Redesigning an antibody Fv against a CsgD family regulator

The target, from a DNA-binding CsgD family transcriptional regulator of Sphingomonas, had the sequence: MGMGDASPHPRDDNALTEREKTTLRLLLAGHDAKSIARELELSVHTVNERLRDARRKLGVASSREAARRLAAS

The starting antibody Fv was: VH: EVQLEESGGGLVTPGGSLRLSCAASGYTFRNYLMSWVRQTPEKRLEWVAFITKRVGEISYPDTVKGRFTISRDDAKNTLYLQMSSLQSEDTAMYYCTRTKKYEMDYWGRGTTLTVSS VL: QAVVTQESALTTSPGETVTLTCRSSTGAVTEDNFANWVQEKPDHLFTGLIGATNKRVAGVPVRFSGSLIGGKAALTITGAQTEDEAIYFCALQFDDRWVFGGGTKLTVL

The two are predicted to dock like this:
Amino acid sequence: MGMGDASPHPRDDNALTEREKTTLRLLLAGHDAKSIARELELSVHTVNERLRDARRKLGVASSREAARRLAAS
Amino acid sequence: EVQLEESGGGLVTPGGSLRLSCAASGYTFRNYLMSWVRQTPEKRLEWVAFITKRVGEISYPDTVKGRFTISRDDAKNTLYLQMSSLQSEDTAMYYCTRTKKYEMDYWGRGTTLTVSS
Amino acid sequence: QAVVTQESALTTSPGETVTLTCRSSTGAVTEDNFANWVQEKPDHLFTGLIGATNKRVAGVPVRFSGSLIGGKAALTITGAQTEDEAIYFCALQFDDRWVFGGGTKLTVL
């Protein structure tokens, strides 16, 4: 976190958001994109966008691998 | 039978803080997504926050993010909205509403917040 | 940010069919916007009517129906009654956020 009179925090576009973390945890718990959408009352499109952004941020090709990396950290 | 009752509204000065409560009865509170929605003096409805069941996911519009915190106490069947850094634009009637499968089905009668110097 | 637009006012008569619409500035309204319709009566009495585009809330009269028409969400009241005089708001979900329209004042004369 930034200190002093500097600009807001350094840009951390690669950090997982809390929304992305929640989505990945549900995936690891056995949900798929459709059941995550129903659980969170969101569209499947929104869930898939979160998973895509998480894969990009962690540099992995699969959402399951992204979820495993979150769980290991 | 479902009843939602908001409380805690009042008059505050800009920069102030206030916590709203919503008492729920007539259903299994912990199984439902809950939201806060406000109606401004101009009669516009604005969604303020939601909180999901179980996993506790929370969402806010940019206008209140960082200033408002939604929370729930499932043991007390109560929804909360902690508001800080209040601005005149936050003046409104605040409603809690229950959502079931993307339907905002039941609404409370509201509690009034006035932010004025 | 998405802007949701409704007719500001409509007038109908008892027994007539009237349709209220709800348009998105971002494009056609789809099932993924989960359109809701909410009725406001005096004094500040809000009642959910329709959610998820076309799902009637339990206890809501069957004369209220929801649909998608021409890229807009629609609330149709088939056989309007005098007690249907009210303000009707729609809400659309975009990502994990909700946006309300400005409301339609329905007069039943």
């Amino acid at each position: 976190m930034g200190m002093g009179d500097a600009s807001p925090h350094p840009r951390d576009d690669n950090a997982l958001t809390e929304r992305e973390k929640t989505t990945l945890r549900l995936l690891l718990a056995g949900h798929d994109a459709k059941s995550i959408a129903r659980e969170l009352e969101l569209s499947v499109h929104t869930v898939n966008e979160r998973l895509r952004d998480a894969r990009r941020k962690l540099g992995v090709a699969s959402s399951r691998e992204a979820a495993r990396r979150l769980a290991a950290s | 039978e479902v009843q939602l009752e908001e409380s805690g509204g009042g008059l505050v000065t800009p920069g102030g803080s206030l916590r709203l409560s919503c008492a729920a009865s007539g259903y299994t509170f912990r199984n439902y997504l809950m939201s806060w929605v406000r109606q401004t003096p101009e009669k516009r409805l604005e969604w303020v926050a939601f909180i999901t069941k179980r996993v506790g996911e929370i969402s806010y519009p940019d206008t209140v993010k960082g200033r408002f915190t939604i929370s729930r106490d499932d043991a007390k069947n109560t929804l909360y909205l902690q508001m800080s850094s209040l601005q005149s634009e936050d003046t409104a009637m605040y409603y809690c509403t229950r959502t079931k499968k993307y339907e905002m089905d039941y609404w409370g009668r509201g509690t009034t917040l006035t932010v004025s110097s | 940010q998405a802007v949701v637009t409704q007719e500001s006012a409509l007038t109908t008569s008892p027994g007539e069919t009237v349709t209220l619409t709800c348009r998105s500035s971002t494009g056609a309204v789809t099932e993924d916007n989960f359109a809701n319709w909410v009725q406001e009566k005096p004094d500040h009495l809000f009642t959910g009517l329709i959610g998820a585009t076309n799902k009637r809330v339990a206890g809501v009269p069957v004369r209220f129906s929801g649909s998608l028409i021409g890229g807009k969400a629609a609330l149709t009241i088939t056989g309007a009654q005098t007690e249907d005089e009210a303000i009707y708001f729609c809400a659309l979900q975009f990502d994990d956020r909700w946006v309300f329209g400005g409301g339609t004042k329905l007069t039943v004369l």

The site comprised a target loop, Glu41, Leu42 and Ser43, and nearby helical residues including Arg19, Glu39 and Arg50. Antibody residues are labelled heavy-chain or light-chain and numbered sequentially along each chain; unlabelled residues belong to the target. All structures and outcomes were computed, not measured. Each round mutated the best design so far, the parent sequence, which was kept unless a variant improved on it.

Round 1 tested heavy-chain p.Leu33Asp + p.Phe50Tyr. The leucine had rested against Glu41, and the phenylalanine had grazed Leu42. Predicted affinity fell sharply, and no reliable pose emerged. An aspartate beside Glu41 may have been repelled, although neither mutation was tested alone.

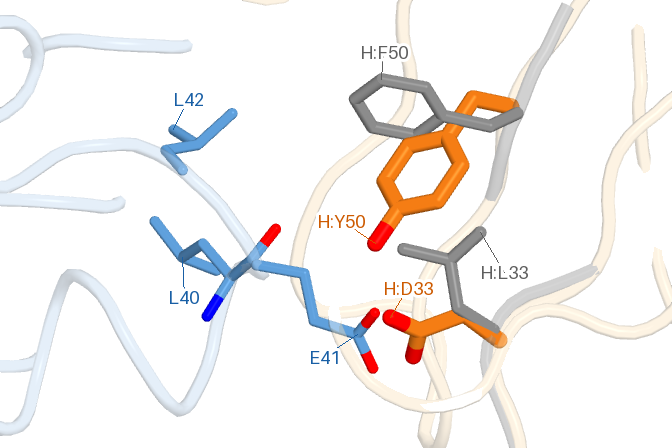
Heavy-chain p.Leu33Asp + p.Phe50Tyr is overlaid on the parent pose near Glu41 and Leu42, with old side chains gray, new ones orange and target residues blue. Each close-up shows one of several predicted models, with close polar atoms joined by dashes; the text follows the consensus of the predictions, so the two can differ.

Round 2 combined heavy-chain p.Arg54Asn + light-chain p.Asp96Trp. The arginine had brushed Glu39, while the aspartate had formed salt bridges with Arg19 and Arg50. The pair made a far poorer predicted binder, with no dependable placement. A bulky, neutral tryptophan could not replace those bridges, which plausibly contributed.

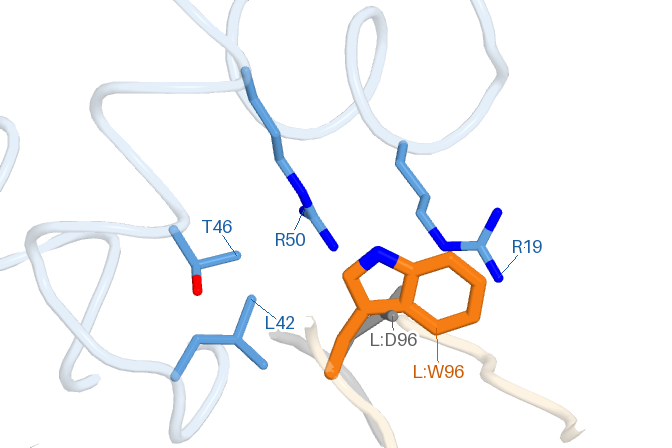
Light-chain p.Asp96Trp is overlaid on the parent pose near Arg19 and Arg50.

Round 3 introduced heavy-chain p.Leu33Val + light-chain p.Gln93Glu. The leucine had contacted Glu41; the glutamine had hydrogen-bonded to the Glu41 backbone and touched Leu42. Here the mutations greatly lowered predicted binding and left the pose uncertain. Glutamate lacks the amide hydrogen-bond donor and may also have been repelled by Glu41.

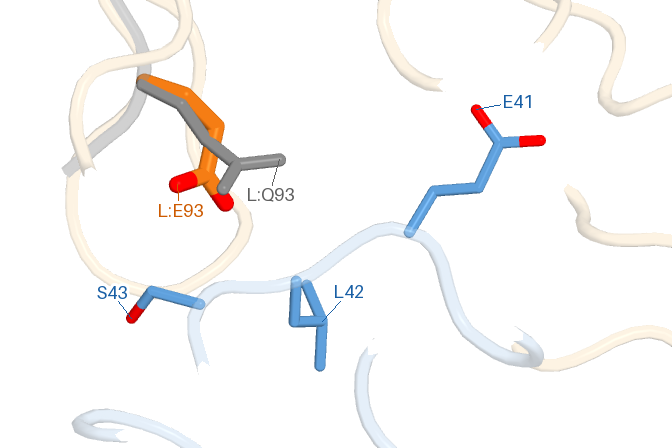
Light-chain p.Gln93Glu is overlaid on the parent pose near Glu41 and Leu42.

Round 4 tried heavy-chain p.Lys53Leu + p.Ser59Asp, at positions that had only skimmed Glu39 and Arg19, respectively. The computed outcome was a large loss, without a trustworthy pose. Such faint contacts did not explain its size.

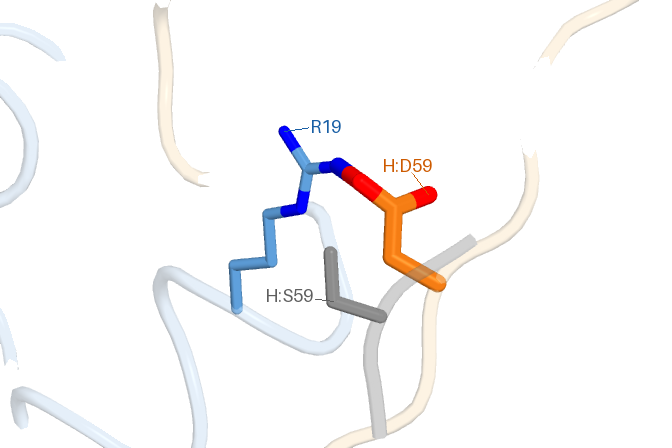
Heavy-chain p.Ser59Asp is shown with Arg19.

Round 5 paired heavy-chain p.Glu57Ser + light-chain p.Phe34Pro. The glutamate had touched Leu40 and formed a salt bridge with Arg50; the phenylalanine had lain against Leu42 and Ser43. The modelled association weakened severely, and the new contacts were uncertain. Losing the charge or the aromatic ring, or distorting the backbone with proline, could have been responsible.

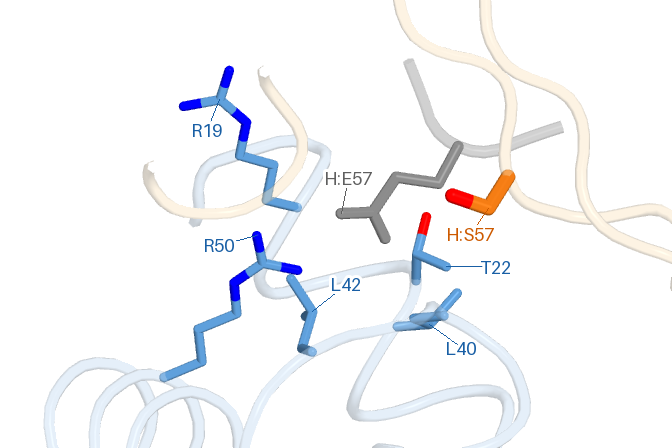
Heavy-chain p.Glu57Ser is shown with Leu40 and Arg50.

Round 6 examined heavy-chain p.Tyr102Val + light-chain p.Asp96Asn. The tyrosine had packed against Glu41 and Leu42, hydrogen-bonded to the backbones of Ala37 and Leu42, and bonded to Glu41 through its own backbone. The aspartate had bridged Arg19 and Arg50. Predicted binding became much worse, with no reliable pose, perhaps because a polar side chain and a complementary charge were lost together.

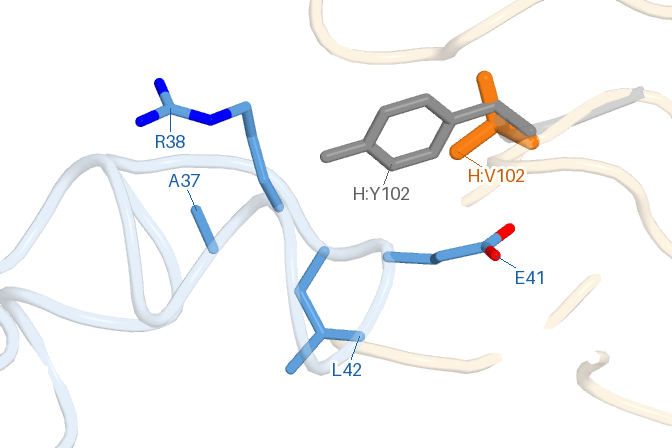
Heavy-chain p.Tyr102Val is overlaid on the parent pose near Ala37, Glu41 and Leu42.

Round 7 tested heavy-chain p.Ile58Lys + light-chain p.Asp32Asn. The isoleucine had grazed Arg19, and the aspartate had rested on Ser43. Predicted affinity rose, and the variant became the parent sequence. Both replacements made the same contacts as before, leaving the gain unexplained.

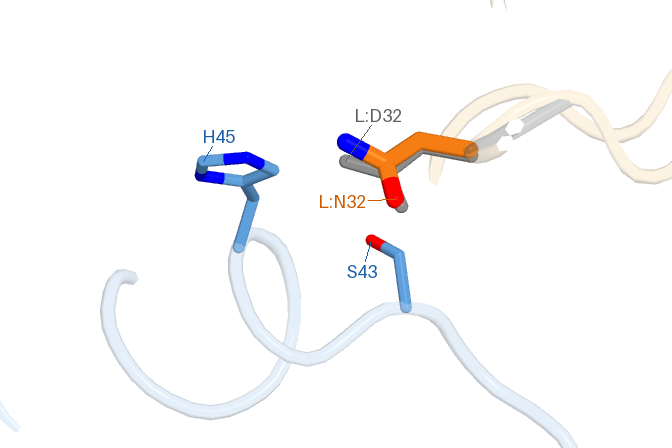
Light-chain p.Asp32Asn is shown with Ser43 and His45.

Round 8 introduced heavy-chain p.Tyr102Asn, replacing the tyrosine that had engaged Ala37, Glu41 and Leu42. This made a roughly equivalent predicted binder and was not retained. Asparagine lost Ala37 and Leu42 but kept the Glu41 contacts and added a hydrogen bond to that residue's backbone, while light-chain Asp95 gained contact with Thr46. These additions may have compensated for the missing ring.

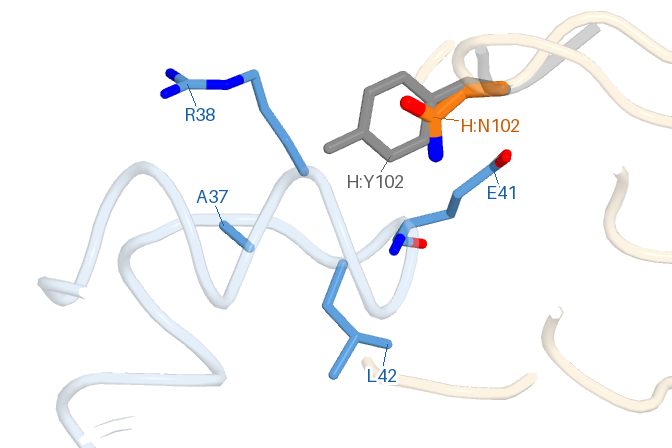
Heavy-chain p.Tyr102Asn is shown with Ala37, Glu41 and Leu42.

Round 9 tried light-chain p.Phe34His, changing the ring that had covered Leu42 and Ser43. Here the mutation lowered predicted binding drastically, and no dependable pose remained. Histidine is smaller and more polar, suggesting that this patch needed a broad hydrophobic face.

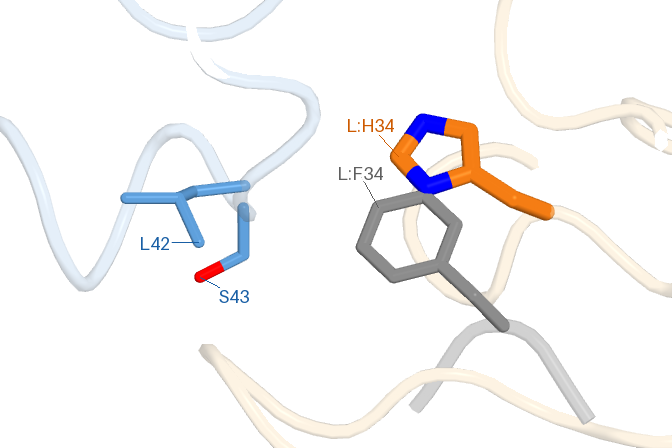
Light-chain p.Phe34His is shown with Leu42 and Ser43.

Round 10 combined heavy-chain p.Val55Leu + light-chain p.Phe34Leu. The valine had touched Thr22, and the phenylalanine Leu42 and Ser43. The computed result was a large loss. Heavy-chain Leu55 met Leu26 instead, and light-chain Leu34 kept both partners, but heavy-chain Glu57 lost its Arg50 salt bridge and settled against Thr22. That rearrangement, or a poorer fit without the flat ring, may have been the cause.

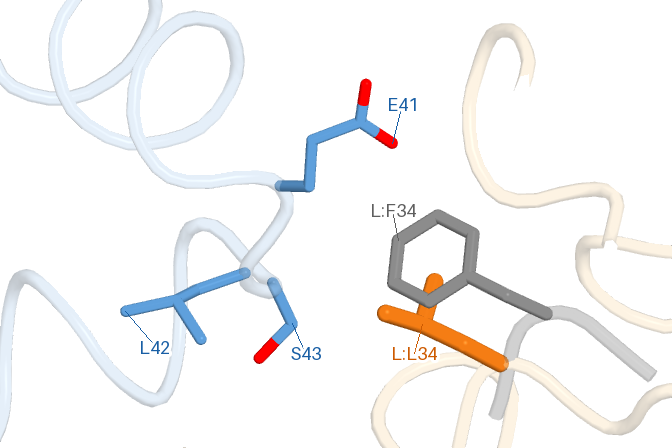
Light-chain p.Phe34Leu is shown with Leu42 and Ser43.

Round 11 examined heavy-chain p.Tyr102Arg, again replacing the partner of Ala37, Glu41 and Leu42. The mutation weakened the modelled association. Arginine preserved the hydrogen bonds but no longer packed against Leu42. Since asparagine had lost that packing without penalty, the charge or flexibility of arginine seemed a likelier explanation.

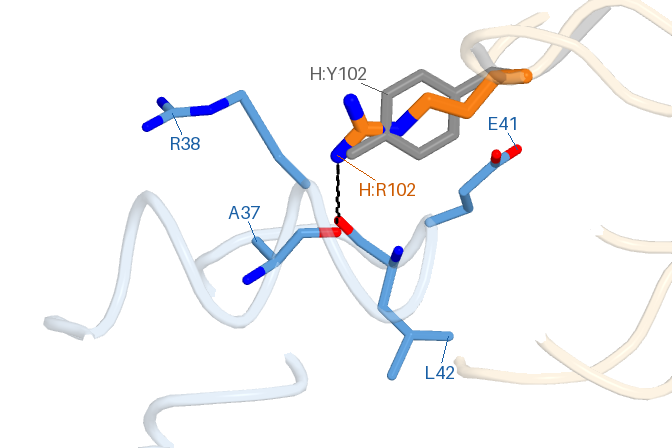
Heavy-chain p.Tyr102Arg is shown with Ala37, Arg38, Glu41 and Leu42.

Round 12 paired heavy-chain p.Lys53Arg + light-chain p.Arg97Thr. The lysine had leaned on Glu39, and the light-chain arginine had sat near the similarly charged Arg19. Predicted binding got better, and both mutations entered the parent sequence. Heavy-chain Arg53 formed a salt bridge with Glu39, while light-chain Thr97 made no persistent contact. Added attraction, relieved repulsion or both could have helped.

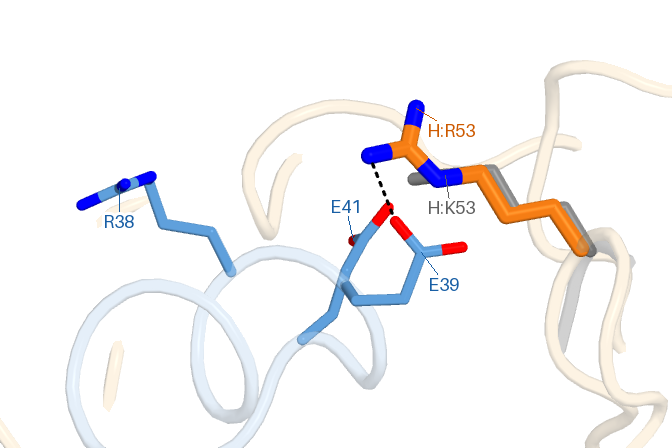
Heavy-chain p.Lys53Arg is shown with Glu39.

Round 13 tested heavy-chain p.Glu103Lys, at a position with no stable target contact. Predicted affinity rose, and the mutation was carried forward. The lysine made no stable contact either, so direct interactions did not explain the gain; a longer-range charge effect was possible.

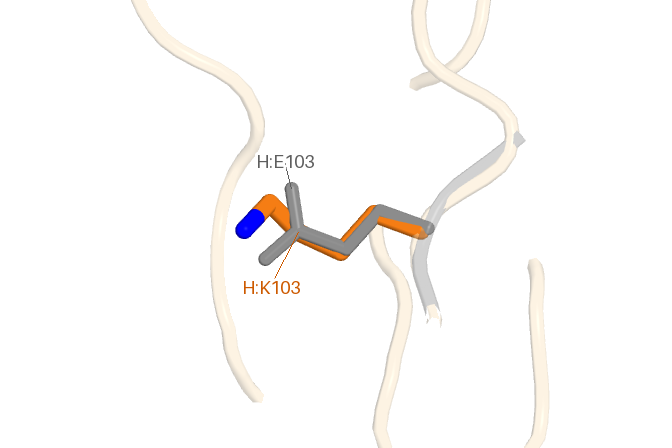
Heavy-chain p.Glu103Lys is shown with no target residue near enough to draw.

Round 14 introduced heavy-chain p.Ser59Tyr + light-chain p.Gln93Leu. The serine had brushed Arg19, and the glutamine had held the Glu41 backbone and touched Leu42. The pair made a far poorer predicted binder. The tyrosine reached Leu42 and hydrogen-bonded to Arg50, but the leucine disengaged and the pose shifted. Despite some other new contacts, heavy-chain Thr52 lost Leu40 and heavy-chain Arg54 lost a salt bridge to Glu39. The added bulk or the missing amide may have displaced the antibody.

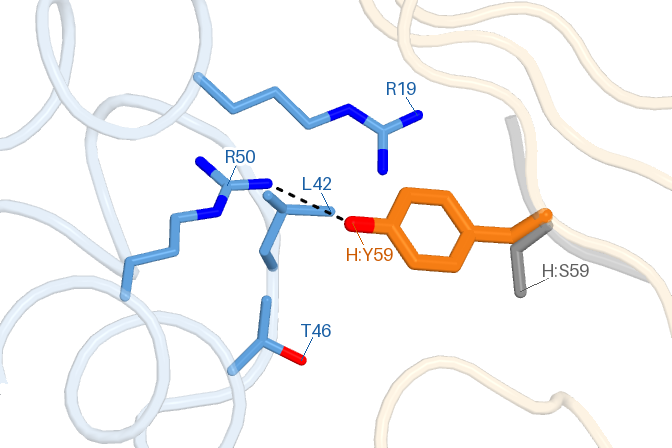
Heavy-chain p.Ser59Tyr is shown near Leu42 and Arg50, with the parent overlaid on the new pose.

Round 15 tried heavy-chain p.Thr99Tyr + light-chain p.Phe34Leu. The threonine had skimmed Glu41, and the phenylalanine had covered Leu42 and Ser43. Here the mutations greatly lowered predicted binding. Both positions kept their partners and contacts appeared elsewhere with His45 and Ser43, but light-chain Asp95 lost a hydrogen bond to Thr46. Leucine again seemed a poor substitute for the ring, although it was never tested alone.

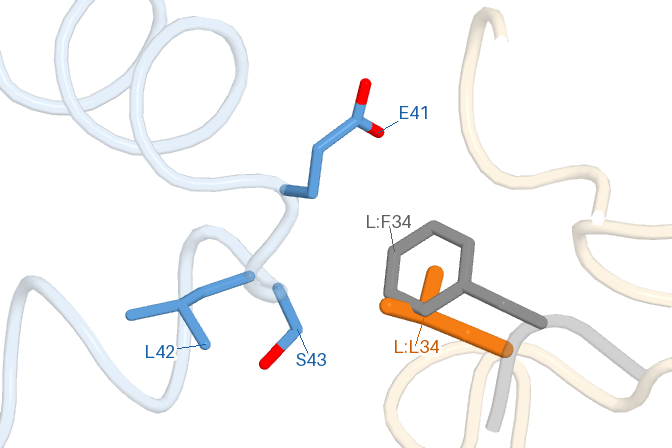
Light-chain p.Phe34Leu is shown with Glu41, Leu42 and Ser43.

Round 16 combined heavy-chain p.Arg53Lys + p.Lys101Arg. The original arginine had formed a salt bridge with Glu39, and the original lysine had grazed Glu41. The computed outcome was essentially unchanged, and the parent sequence stood. Heavy-chain Lys53 touched Glu39 without the bridge, heavy-chain Arg101 still grazed Glu41, and the heavy-chain Lys58 backbone gained a hydrogen bond to Arg19. The bridge therefore appeared dispensable or readily offset.

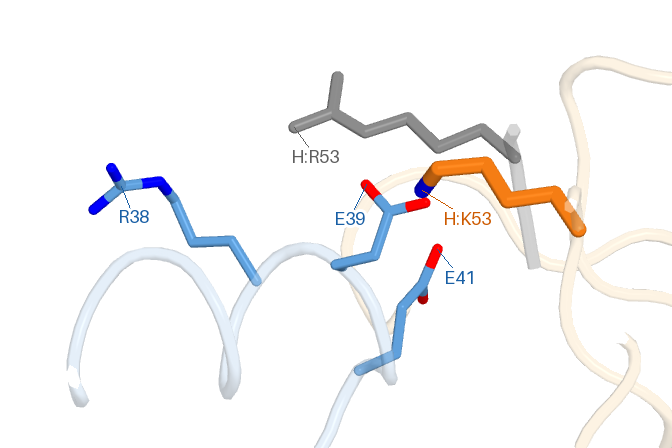
Heavy-chain p.Arg53Lys is shown with Glu39 and Glu41.

Round 17 examined heavy-chain p.Tyr102Ile + light-chain p.Asp96Glu. The tyrosine had engaged Ala37, Glu41 and Leu42, and the aspartate Arg19 and Arg50. The pair weakened the modelled association. Glutamate kept both salt bridges and reached Leu42, whereas isoleucine retained only Glu41. The inability of its side chain to form hydrogen bonds may have contributed.

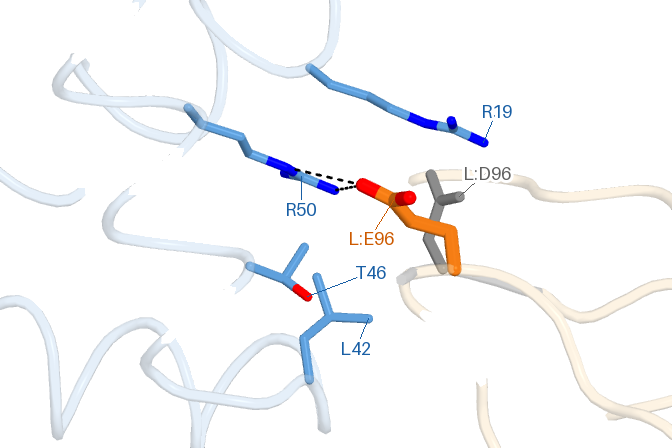
Light-chain p.Asp96Glu is shown with Arg19, Leu42 and Arg50.

The best design came from round 13 and was predicted to bind far better than the start, with a confidently modelled interface. It carried heavy-chain p.Lys53Arg + p.Ile58Lys + p.Glu103Lys and light-chain p.Asp32Asn + p.Arg97Thr.

Its sequence was: VH: EVQLEESGGGLVTPGGSLRLSCAASGYTFRNYLMSWVRQTPEKRLEWVAFITRRVGEKSYPDTVKGRFTISRDDAKNTLYLQMSSLQSEDTAMYYCTRTKKYKMDYWGRGTTLTVSS VL: QAVVTQESALTTSPGETVTLTCRSSTGAVTENNFANWVQEKPDHLFTGLIGATNKRVAGVPVRFSGSLIGGKAALTITGAQTEDEAIYFCALQFDDTWVFGGGTKLTVL

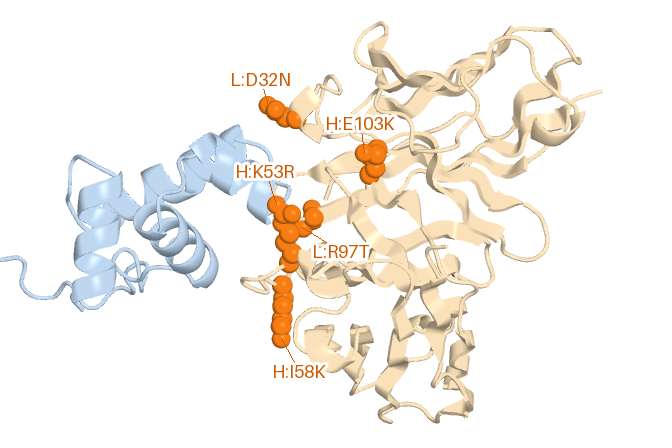
The final complex is shown with the target pale blue, the antibody pale orange and side chains that differ from the start as orange spheres.

Overall, the predictions favored preserving the grip on the Glu41 to Ser43 loop. The clearest preference was for the hydrophobic ring of light-chain Phe34. Heavy-chain position 102 suited a neutral hydrogen-bonding side chain, either tyrosine or asparagine. Paired mutations suggested, less firmly, keeping hydrophobic heavy-chain Leu33, the amide of light-chain Gln93, and acids at light-chain 96 and heavy-chain 57 facing the target's arginines.

Predicted gains came around this core, in designs with basic residues at heavy-chain 53, 58 and 103 and neutral polar ones at light-chain 32 and 97, although only heavy-chain Lys103 was shown to help alone. The predictions disfavored variants that replaced light-chain Phe34, put arginine or an aliphatic residue at heavy-chain 102, placed acids beside Glu41, or removed the acids facing Arg19 and Arg50.